A binder at this site on an AHH domain-containing protein from Acinetobacter faces a mixed surface. Its helices and neighbouring loops set greasy leucine, isoleucine and valine side chains beside glutamates and glutamines. Covering the greasy groups is favorable, but polar groups buried along with them need partners to replace the water they lose.

The binder is a nanobody, with binding loops CDR1, CDR2 and CDR3. All structures and binding outcomes here are computed, not measured in a laboratory.

Target sequence: MVWIDPFGLTCKSWLAKALDAGHTIPSDMTRPHGHHIVFKGKFEKTAYAPYVNKSKSILKKYGIDPVNDPANLMIANNGQGVHTVENAKKVSVELTKADREISSAVKCEQITVAQSKVLMRAELQIIGQKFLEVIDNGFVA

Starting nanobody: QVQLVESGGGLVQAGGSLRLSCAASGFTFSILIMAWYRQAPGKEREWVAAIRTYIGSTKYADSVKGRFTISRDNAKNTVYLQMNSLKPEDTAVYYCYVLDLNEYWGQGTQVTVSA

Here is the predicted structure of the unmutated complex.
Amino acid sequence: MVWIDPFGLTCKSWLAKALDAGHTIPSDMTRPHGHHIVFKGKFEKTAYAPYVNKSKSILKKYGIDPVNDPANLMIANNGQGVHTVENAKKVSVELTKADREISSAVKCEQITVAQSKVLMRAELQIIGQKFLEVIDNGFVA
Amino acid sequence: QVQLVESGGGLVQAGGSLRLSCAASGFTFSILIMAWYRQAPGKEREWVAAIRTYIGSTKYADSVKGRFTISRDNAKNTVYLQMNSLKPEDTAVYYCYVLDLNEYWGQGTQVTVSA
């Protein structure tokens, strides 16, 4: 039995989880927080729903838990304009394209199922960087 | 054992060109992605360009589109980054990245673009 941290570090913040996954806080970032590339929670409803739910189903197909998996995290400035329907749509479009390309490669035996899971994790980080402006580096474990 | 050997970095004036190389060897699994990342002082590492070897396509960050070209020599298992019209903002350590079932990173090569 390993030591249990008396401060309850088992309930780490999203920022702490992103740091554990190898992300770094840029020296010029003033309000860093852990950001979900595919949005979670309340964004599964309303105008976001078609895009967020499609994106979540794709992540789950590749074994990526949209809430807890570090592959769906980046460090971003805590600010306005990140959680828009347009950004959710852009992420959904890119994930759908990646899913189609990767699924075709698995079906045509160009890659294995194991390779497809690793690949989708890498693609998700690239997608996050493309559309979340202040977020760079997606070191995918 | 897996090795990534980077070369081609250096000092160049704005508007100039450099060609980075990364020789990759020792992989037992199929390479899925070969890519370049960069990290400027005080900034996070950012993706620059990638070849998706599993579908034969390339992708670029918006900041380098039209100026940088990623290419691959399949016979030598080497990936290149041709960097044209360089700007001081391109100053960074450039890292080679290769994905098979694991991620591999090069040691980095410095690119410095003077005004």

Nanobody numbering is sequential along the chain. Each round mutates the current lead, initially the starting nanobody.

## Round 1: positions 30 and 54

Does mutating Ser30 to Tyr and Tyr54 to Phe strengthen the nanobody's hold? No, predicted binding gets weaker. In CDR1, Ser30 only grazes the target's Gln115. In CDR2, Tyr54 rests against the target's Ile102 and Leu119 and hydrogen-bonds to Glu123. Phenylalanine lacks tyrosine's hydroxyl, but the variant has no reliable pose, and either mutation could be responsible.

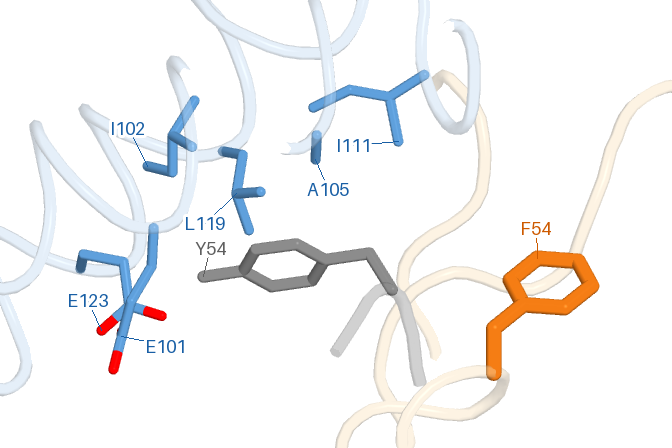
Tyr54 to Phe, overlaid on the earlier pose, with the old side chain gray, the new one orange, and target residues including Ile102, Leu119 and Glu123 blue. Dashes in these pictures mark polar contacts in a single prediction; the text counts only contacts that most of the models share.

## Round 2: position 30

Can Ser30 to Leu be regarded as beneficial? No, it is predicted to be detrimental. Serine's light touch on the target's Gln115 gives way to an uncertain pose. A larger, greasy side chain may suit this polar neighbour poorly.

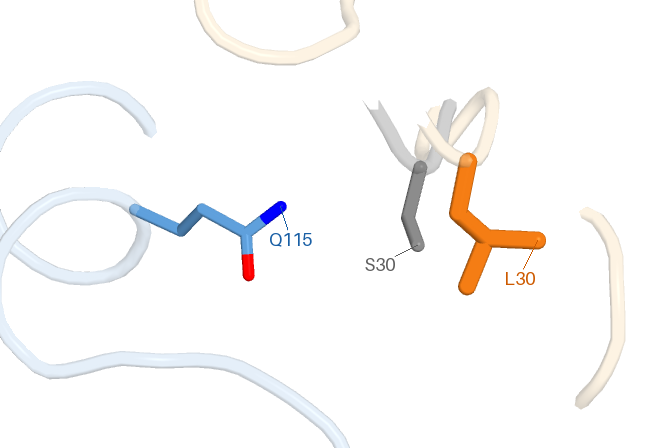
Ser30 to Leu, overlaid on the earlier pose beside the target's Gln115.

## Round 3: positions 29 and 32

Does the variant with Phe29 to Ser and Leu32 to Val represent an improvement? Yes, a predicted improvement, and it becomes the current lead. Neither side chain at CDR1 position 29 touches the target consistently. The shorter Val32 keeps leucine's contact with the target's Gln115 but gives up Leu119, while the nanobody's Ser30 gains side-chain and backbone hydrogen bonds to Gln115. The loop may seat better, although other packing contacts disappear and neither mutation can be credited alone.

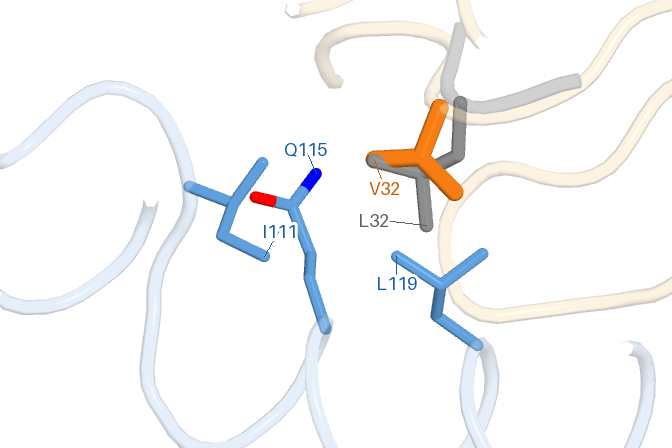
Leu32 to Val, with the target's Ile111, Gln115 and Leu119.

## Round 4: positions 33 and 99

How does mutating Ile33 to Tyr and Leu99 to Tyr change binding? It sharply erodes predicted binding. Ile33 in CDR1 lies against the target's Leu119, and Leu99 in CDR3 against Val118. With both tyrosines, the model cannot place the nanobody reliably, perhaps because a ring crowds this helix.

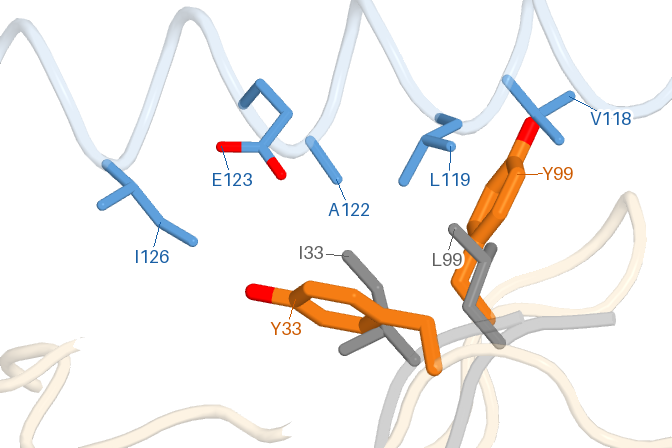
Ile33 to Tyr and Leu99 to Tyr, overlaid on the earlier pose near the target's Val118 and Leu119.

## Round 5: positions 54 and 99

Is pairing Tyr54 to Ala with Leu99 to Met likely to be harmful? Yes, the prediction is much worse. In the current lead, Tyr54 covers the target's Ala105, Ile111 and Leu119 and makes a backbone hydrogen bond with Gln110. Alanine removes that ring, while methionine puts a more flexible chain beside the target's Val118. Either could explain why no dependable pose emerges.

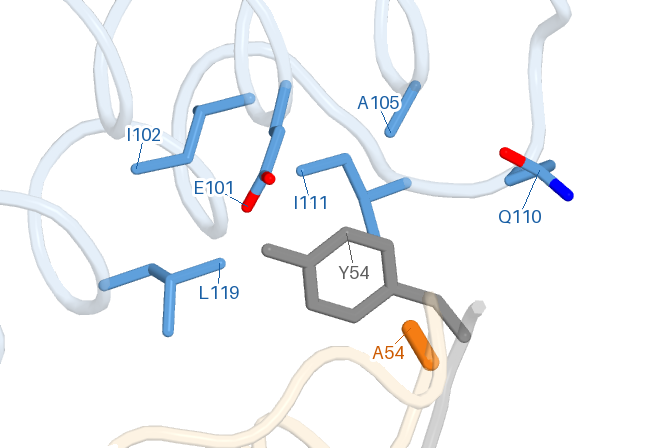
Tyr54 to Ala, with target residues including Ala105, Gln110, Ile111 and Leu119.

## Round 6: position 101

Would Leu101 to Ser be a step backward? Yes, predicted binding worsens greatly. This CDR3 leucine leans on the target's Ala114 and Gln115, whereas the serine variant has no trustworthy pose. Small, polar serine probably offers too little nonpolar surface.

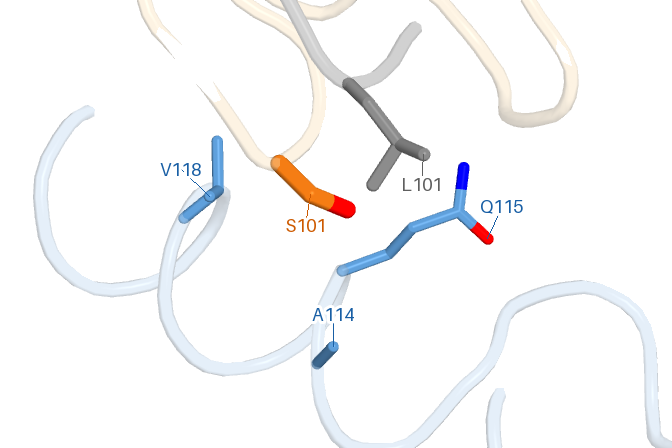
Leu101 to Ser, with the target's Ala114, Gln115 and Val118.

## Round 7: positions 99 and 101

Does mutating Leu99 to Phe and Leu101 to Phe tighten the hold? No, predicted binding is far weaker. The leucines cover the target's Val118, Ala114 and Gln115, but the variant's placement is unresolved. Phenylalanine is also hydrophobic, so size or shape is the likelier problem.

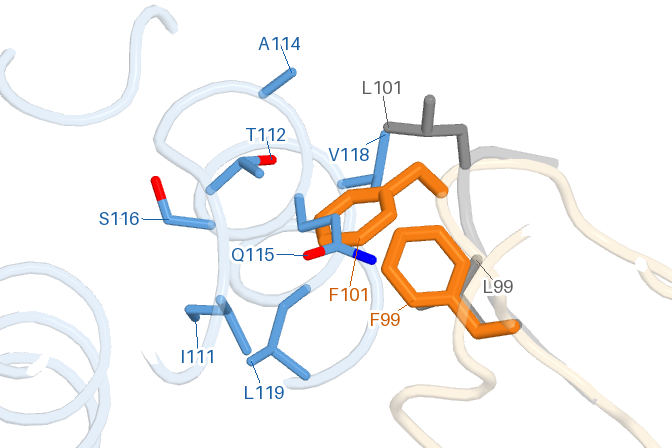
Leu99 to Phe and Leu101 to Phe, overlaid on the earlier pose near the target's Ala114, Gln115 and Val118.

## Round 8: positions 54 and 101

Can Tyr54 to Arg with Leu101 to Phe be considered beneficial? No, the pair is predicted to be highly detrimental. Arginine brings charge to where tyrosine covers the target's nonpolar Ala105, Ile111 and Leu119, and phenylalanine adds bulk near Ala114 and Gln115. No convincing pose results, and the two effects cannot be separated.

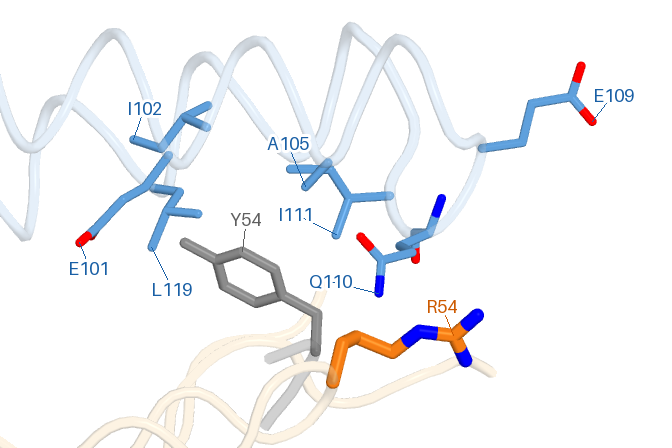
Tyr54 to Arg, overlaid on the earlier pose near the target's Ala105, Ile111 and Leu119.

## Round 9: position 30

Is the Ser30 to Thr variant an improvement? No, predicted binding is neither better nor worse, so the current lead stays. Threonine keeps the backbone hydrogen bond to the target's Gln115 but loses the side-chain one. Elsewhere, the nanobody's Lys59 loses its salt bridge to the target's Glu94. These contacts apparently are not decisive.

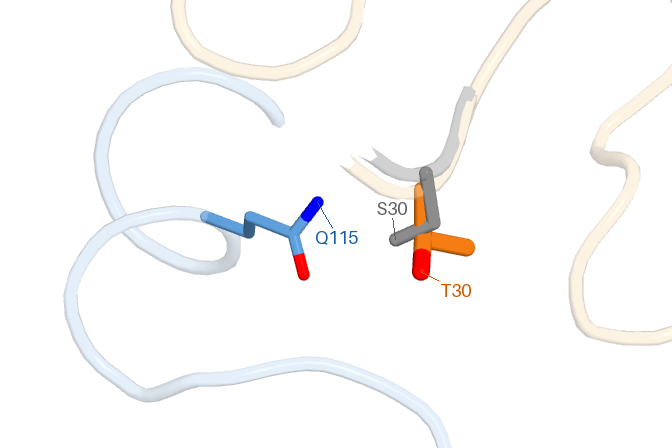
Ser30 to Thr, beside the target's Gln115.

## Round 10: positions 30 and 54

What does combining Ser30 to Thr with Tyr54 to Leu do? It severely erodes predicted binding, leaving the pose uncertain. Since Thr30 alone is neutral, suspicion falls on Leu54. Leucine may be unable to span the target's Ala105, Ile111 and Leu119 as the tyrosine ring does.

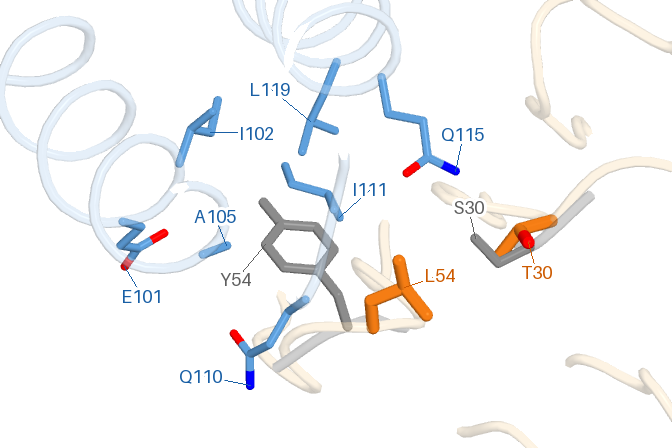
Ser30 to Thr and Tyr54 to Leu, with target residues including Ala105, Ile111, Gln115 and Leu119.

## Round 11: position 32

Is Val32 to Tyr likely to harm binding? Yes, it is predicted to be very harmful. Valine sits against the target's Gln115, while tyrosine yields no credible arrangement. A space that accepts valine or leucine may be too tight for a ring.

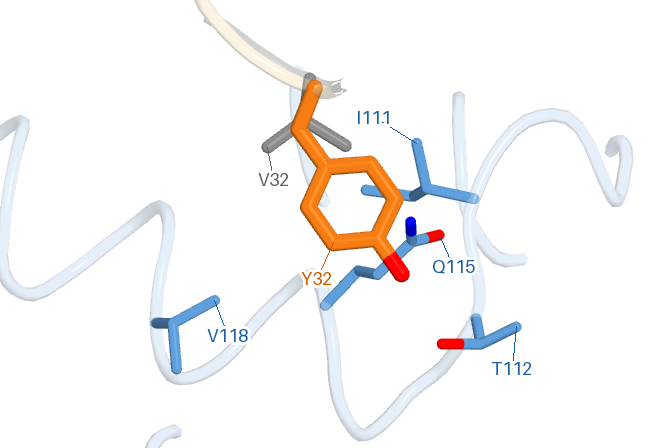
Val32 to Tyr, overlaid on the earlier pose near the target's Ile111 and Gln115.

## Round 12: position 99

Would Leu99 to Phe alone be a step backward? Yes, a large one in the prediction. Leucine's fit against the target's Val118 gives way to an unreliable pose. This mutation could suffice to explain round 7, and together with the tyrosine and methionine variants it suggests that leucine's shape matters.

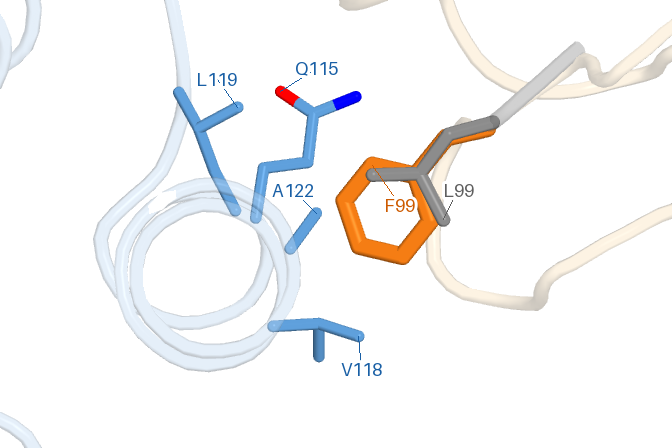
Leu99 to Phe, with target residues including Val118 and Leu119.

## Round 13: positions 29 and 32

Does mutating Ser29 to Asn and Val32 to Leu strengthen binding? No, predicted binding stays roughly where it was, and the current lead is kept. Position 29 still has no lasting contact. The nanobody's Leu32 and Leu99 both regain the target's Leu119, but Ser30 loses its hydrogen bonds to Gln115, possibly an even trade. This hints that removing Phe29 matters in round 3, though contacts do not show why.

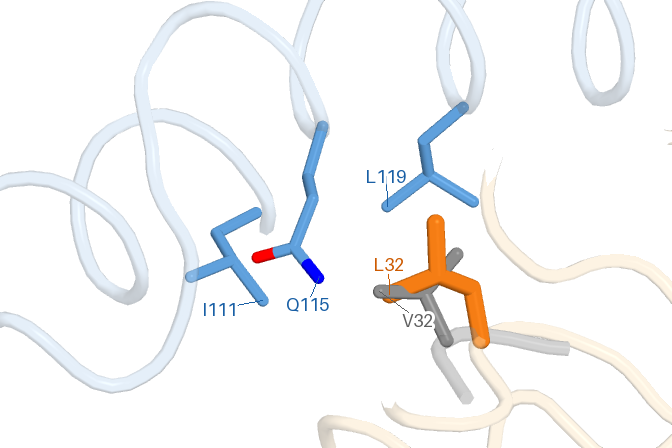
Val32 to Leu, with the target's Ile111, Gln115 and Leu119.

## Round 14: position 33

Can Ile33 to Gln be regarded as beneficial? Yes, it is predicted to help, and the variant becomes the current lead. Glutamine packs against the target's Leu119 as isoleucine does, and the nanobody's Leu99 now reaches Leu119 too. Its unbranched chain may allow closer seating. However, Ser30 loses a hydrogen bond and Lys59 a salt bridge, so contacts explain the gain only partly.

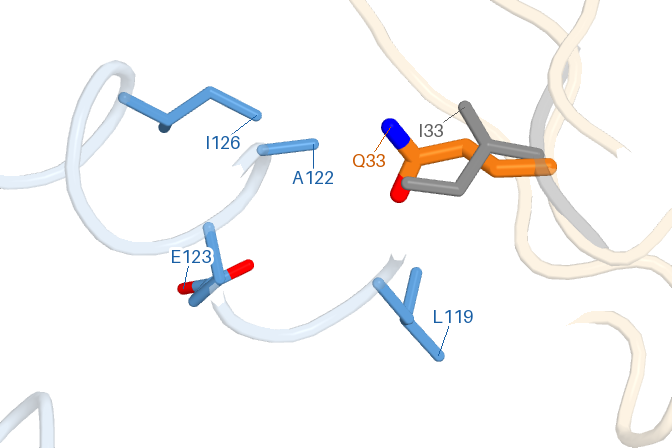
Ile33 to Gln, with target residues including Leu119 and Glu123.

## Round 15: position 33

Does the Gln33 to Pro variant represent an improvement? No, a major predicted regression. The nanobody adopts a different pose, with position 33 leaving the target's Leu119 for Ala122, Ile126 and Phe139. Proline restricts the backbone and lacks an amide hydrogen, which may distort the end of CDR1.

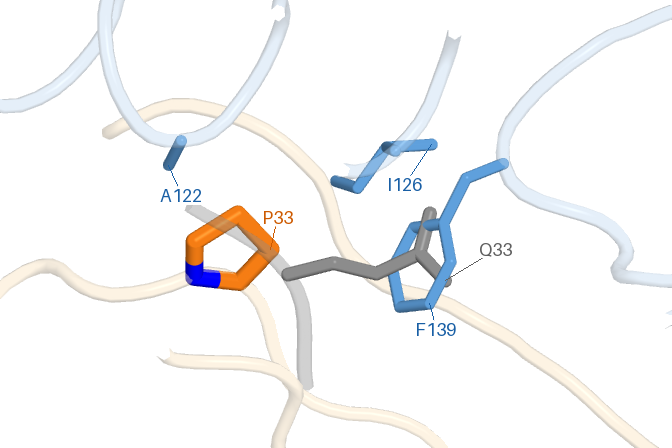
Gln33 to Pro, with the old binder overlaid on the new pose near the target's Ala122, Ile126 and Phe139.

## Round 16: positions 97 and 101

How does mutating Tyr97 to Leu and Leu101 to Phe affect binding? It greatly erodes predicted binding. In CDR3, Tyr97 just brushes the target's Ala122, and Leu97 makes no consistent contact. The pose shifts, taking position 101 from the target's Ala114 and Gln115 to Ala21, His23 and Gln125. The ring may fit the original spot poorly, but losing Tyr97 could also contribute.

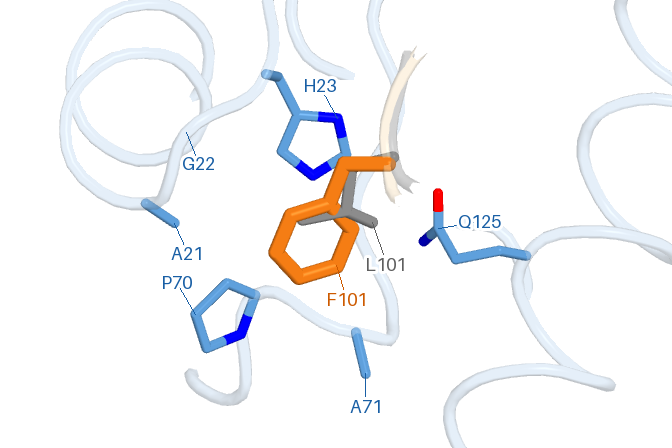
Leu101 to Phe, with the old binder overlaid on the new pose near the target's Ala21, His23 and Gln125.

## Round 17: positions 52 and 101

Is pairing Arg52 to Tyr with Leu101 to Val likely to be harmful? No, it is predicted to be beneficial, and the pair enters the current lead. In CDR2, Arg52 forms salt bridges with the target's Glu101 and Glu123. Tyrosine instead packs against Leu119 and Glu123 and hydrogen-bonds to the latter, plausibly suiting both the greasy and the polar neighbour.

The nanobody's Val101 keeps contact with the target's Gln115 but not Ala114. Its Ser30 regains a hydrogen bond to Gln115, and framework Gln39 gains one to the target's Thr24. Neither mutation is tested alone, so the gain belongs to the pair.

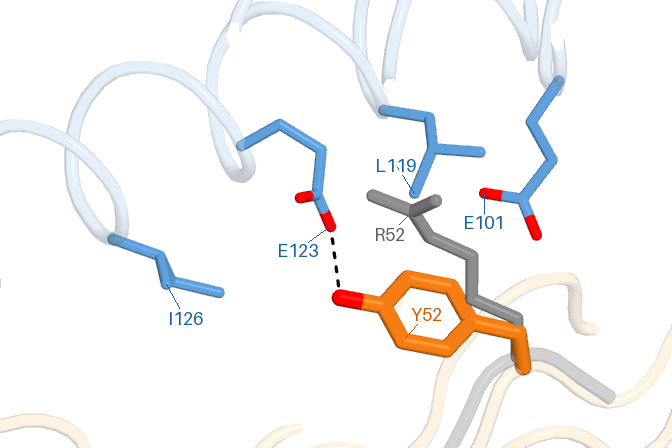
Arg52 to Tyr, with the target's Glu101, Leu119, Glu123 and Ile126.

## Round 18: position 32

Would Val32 to Asn be a step backward? Yes, predicted binding worsens sharply. Valine now nestles against the target's Ile111 and Gln115, whereas the asparagine variant cannot be placed with confidence. The two are similar in size, so the likely cost is burying a polar amide beside isoleucine.

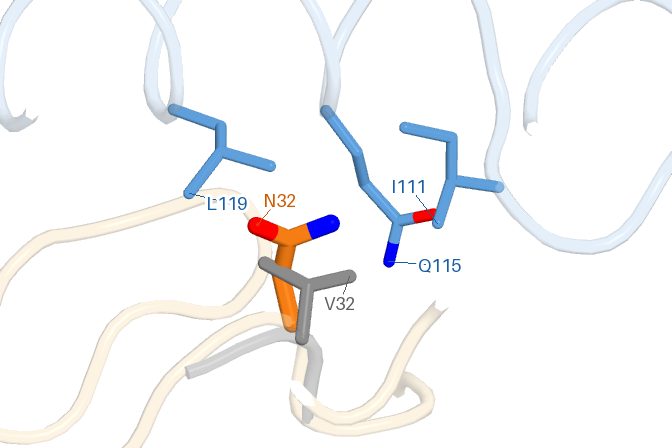
Val32 to Asn, overlaid on the earlier pose near the target's Ile111, Gln115 and Leu119.

## What the target favors

The best design comes from round 17 and carries Phe29 to Ser, Leu32 to Val, Ile33 to Gln, Arg52 to Tyr and Leu101 to Val. It is predicted to bind far better than the starting nanobody, with a confidently modelled interface.

Final nanobody: QVQLVESGGGLVQAGGSLRLSCAASGFTSSIVQMAWYRQAPGKEREWVAAIYTYIGSTKYADSVKGRFTISRDNAKNTVYLQMNSLKPEDTAVYYCYVLDVNEYWGQGTQVTVSA

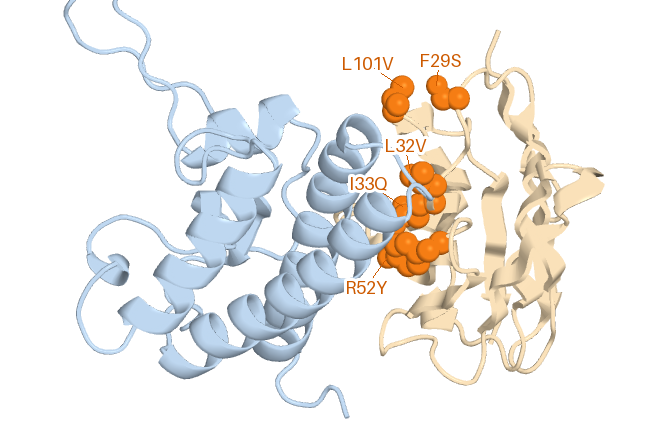
The final complex, with the target pale blue, the binder pale orange and side chains that differ from the start as orange spheres.

The interface centres on the target helix bearing Gln115, Val118, Leu119 and Glu123. Against it, the predictions favor modest aliphatic side chains on the nanobody: valine or leucine at 32 and 101, and leucine at 99. They also favor serine or threonine at 30, beside Gln115, and glutamine over isoleucine at 33, against Leu119.

The favored rings lie in CDR2, where Tyr54 covers the target's Ala105, Ile111 and Leu119, and Tyr52, introduced together with Val101, joins packing with a hydrogen bond to Glu123. The framework adds contacts that no round mutates, including Trp47 on the target's Ile126 and Gly42 hydrogen-bonded to its Ser27.

The predictions argue against rings at nanobody positions 32 and 99, small polar residues at 32 and 101, leucine at 30 and proline at 33. Replacing Tyr54 or placing phenylalanine at 101 also fares poorly, though only tested in combinations. Overall, they favor close-fitting side chains over added bulk.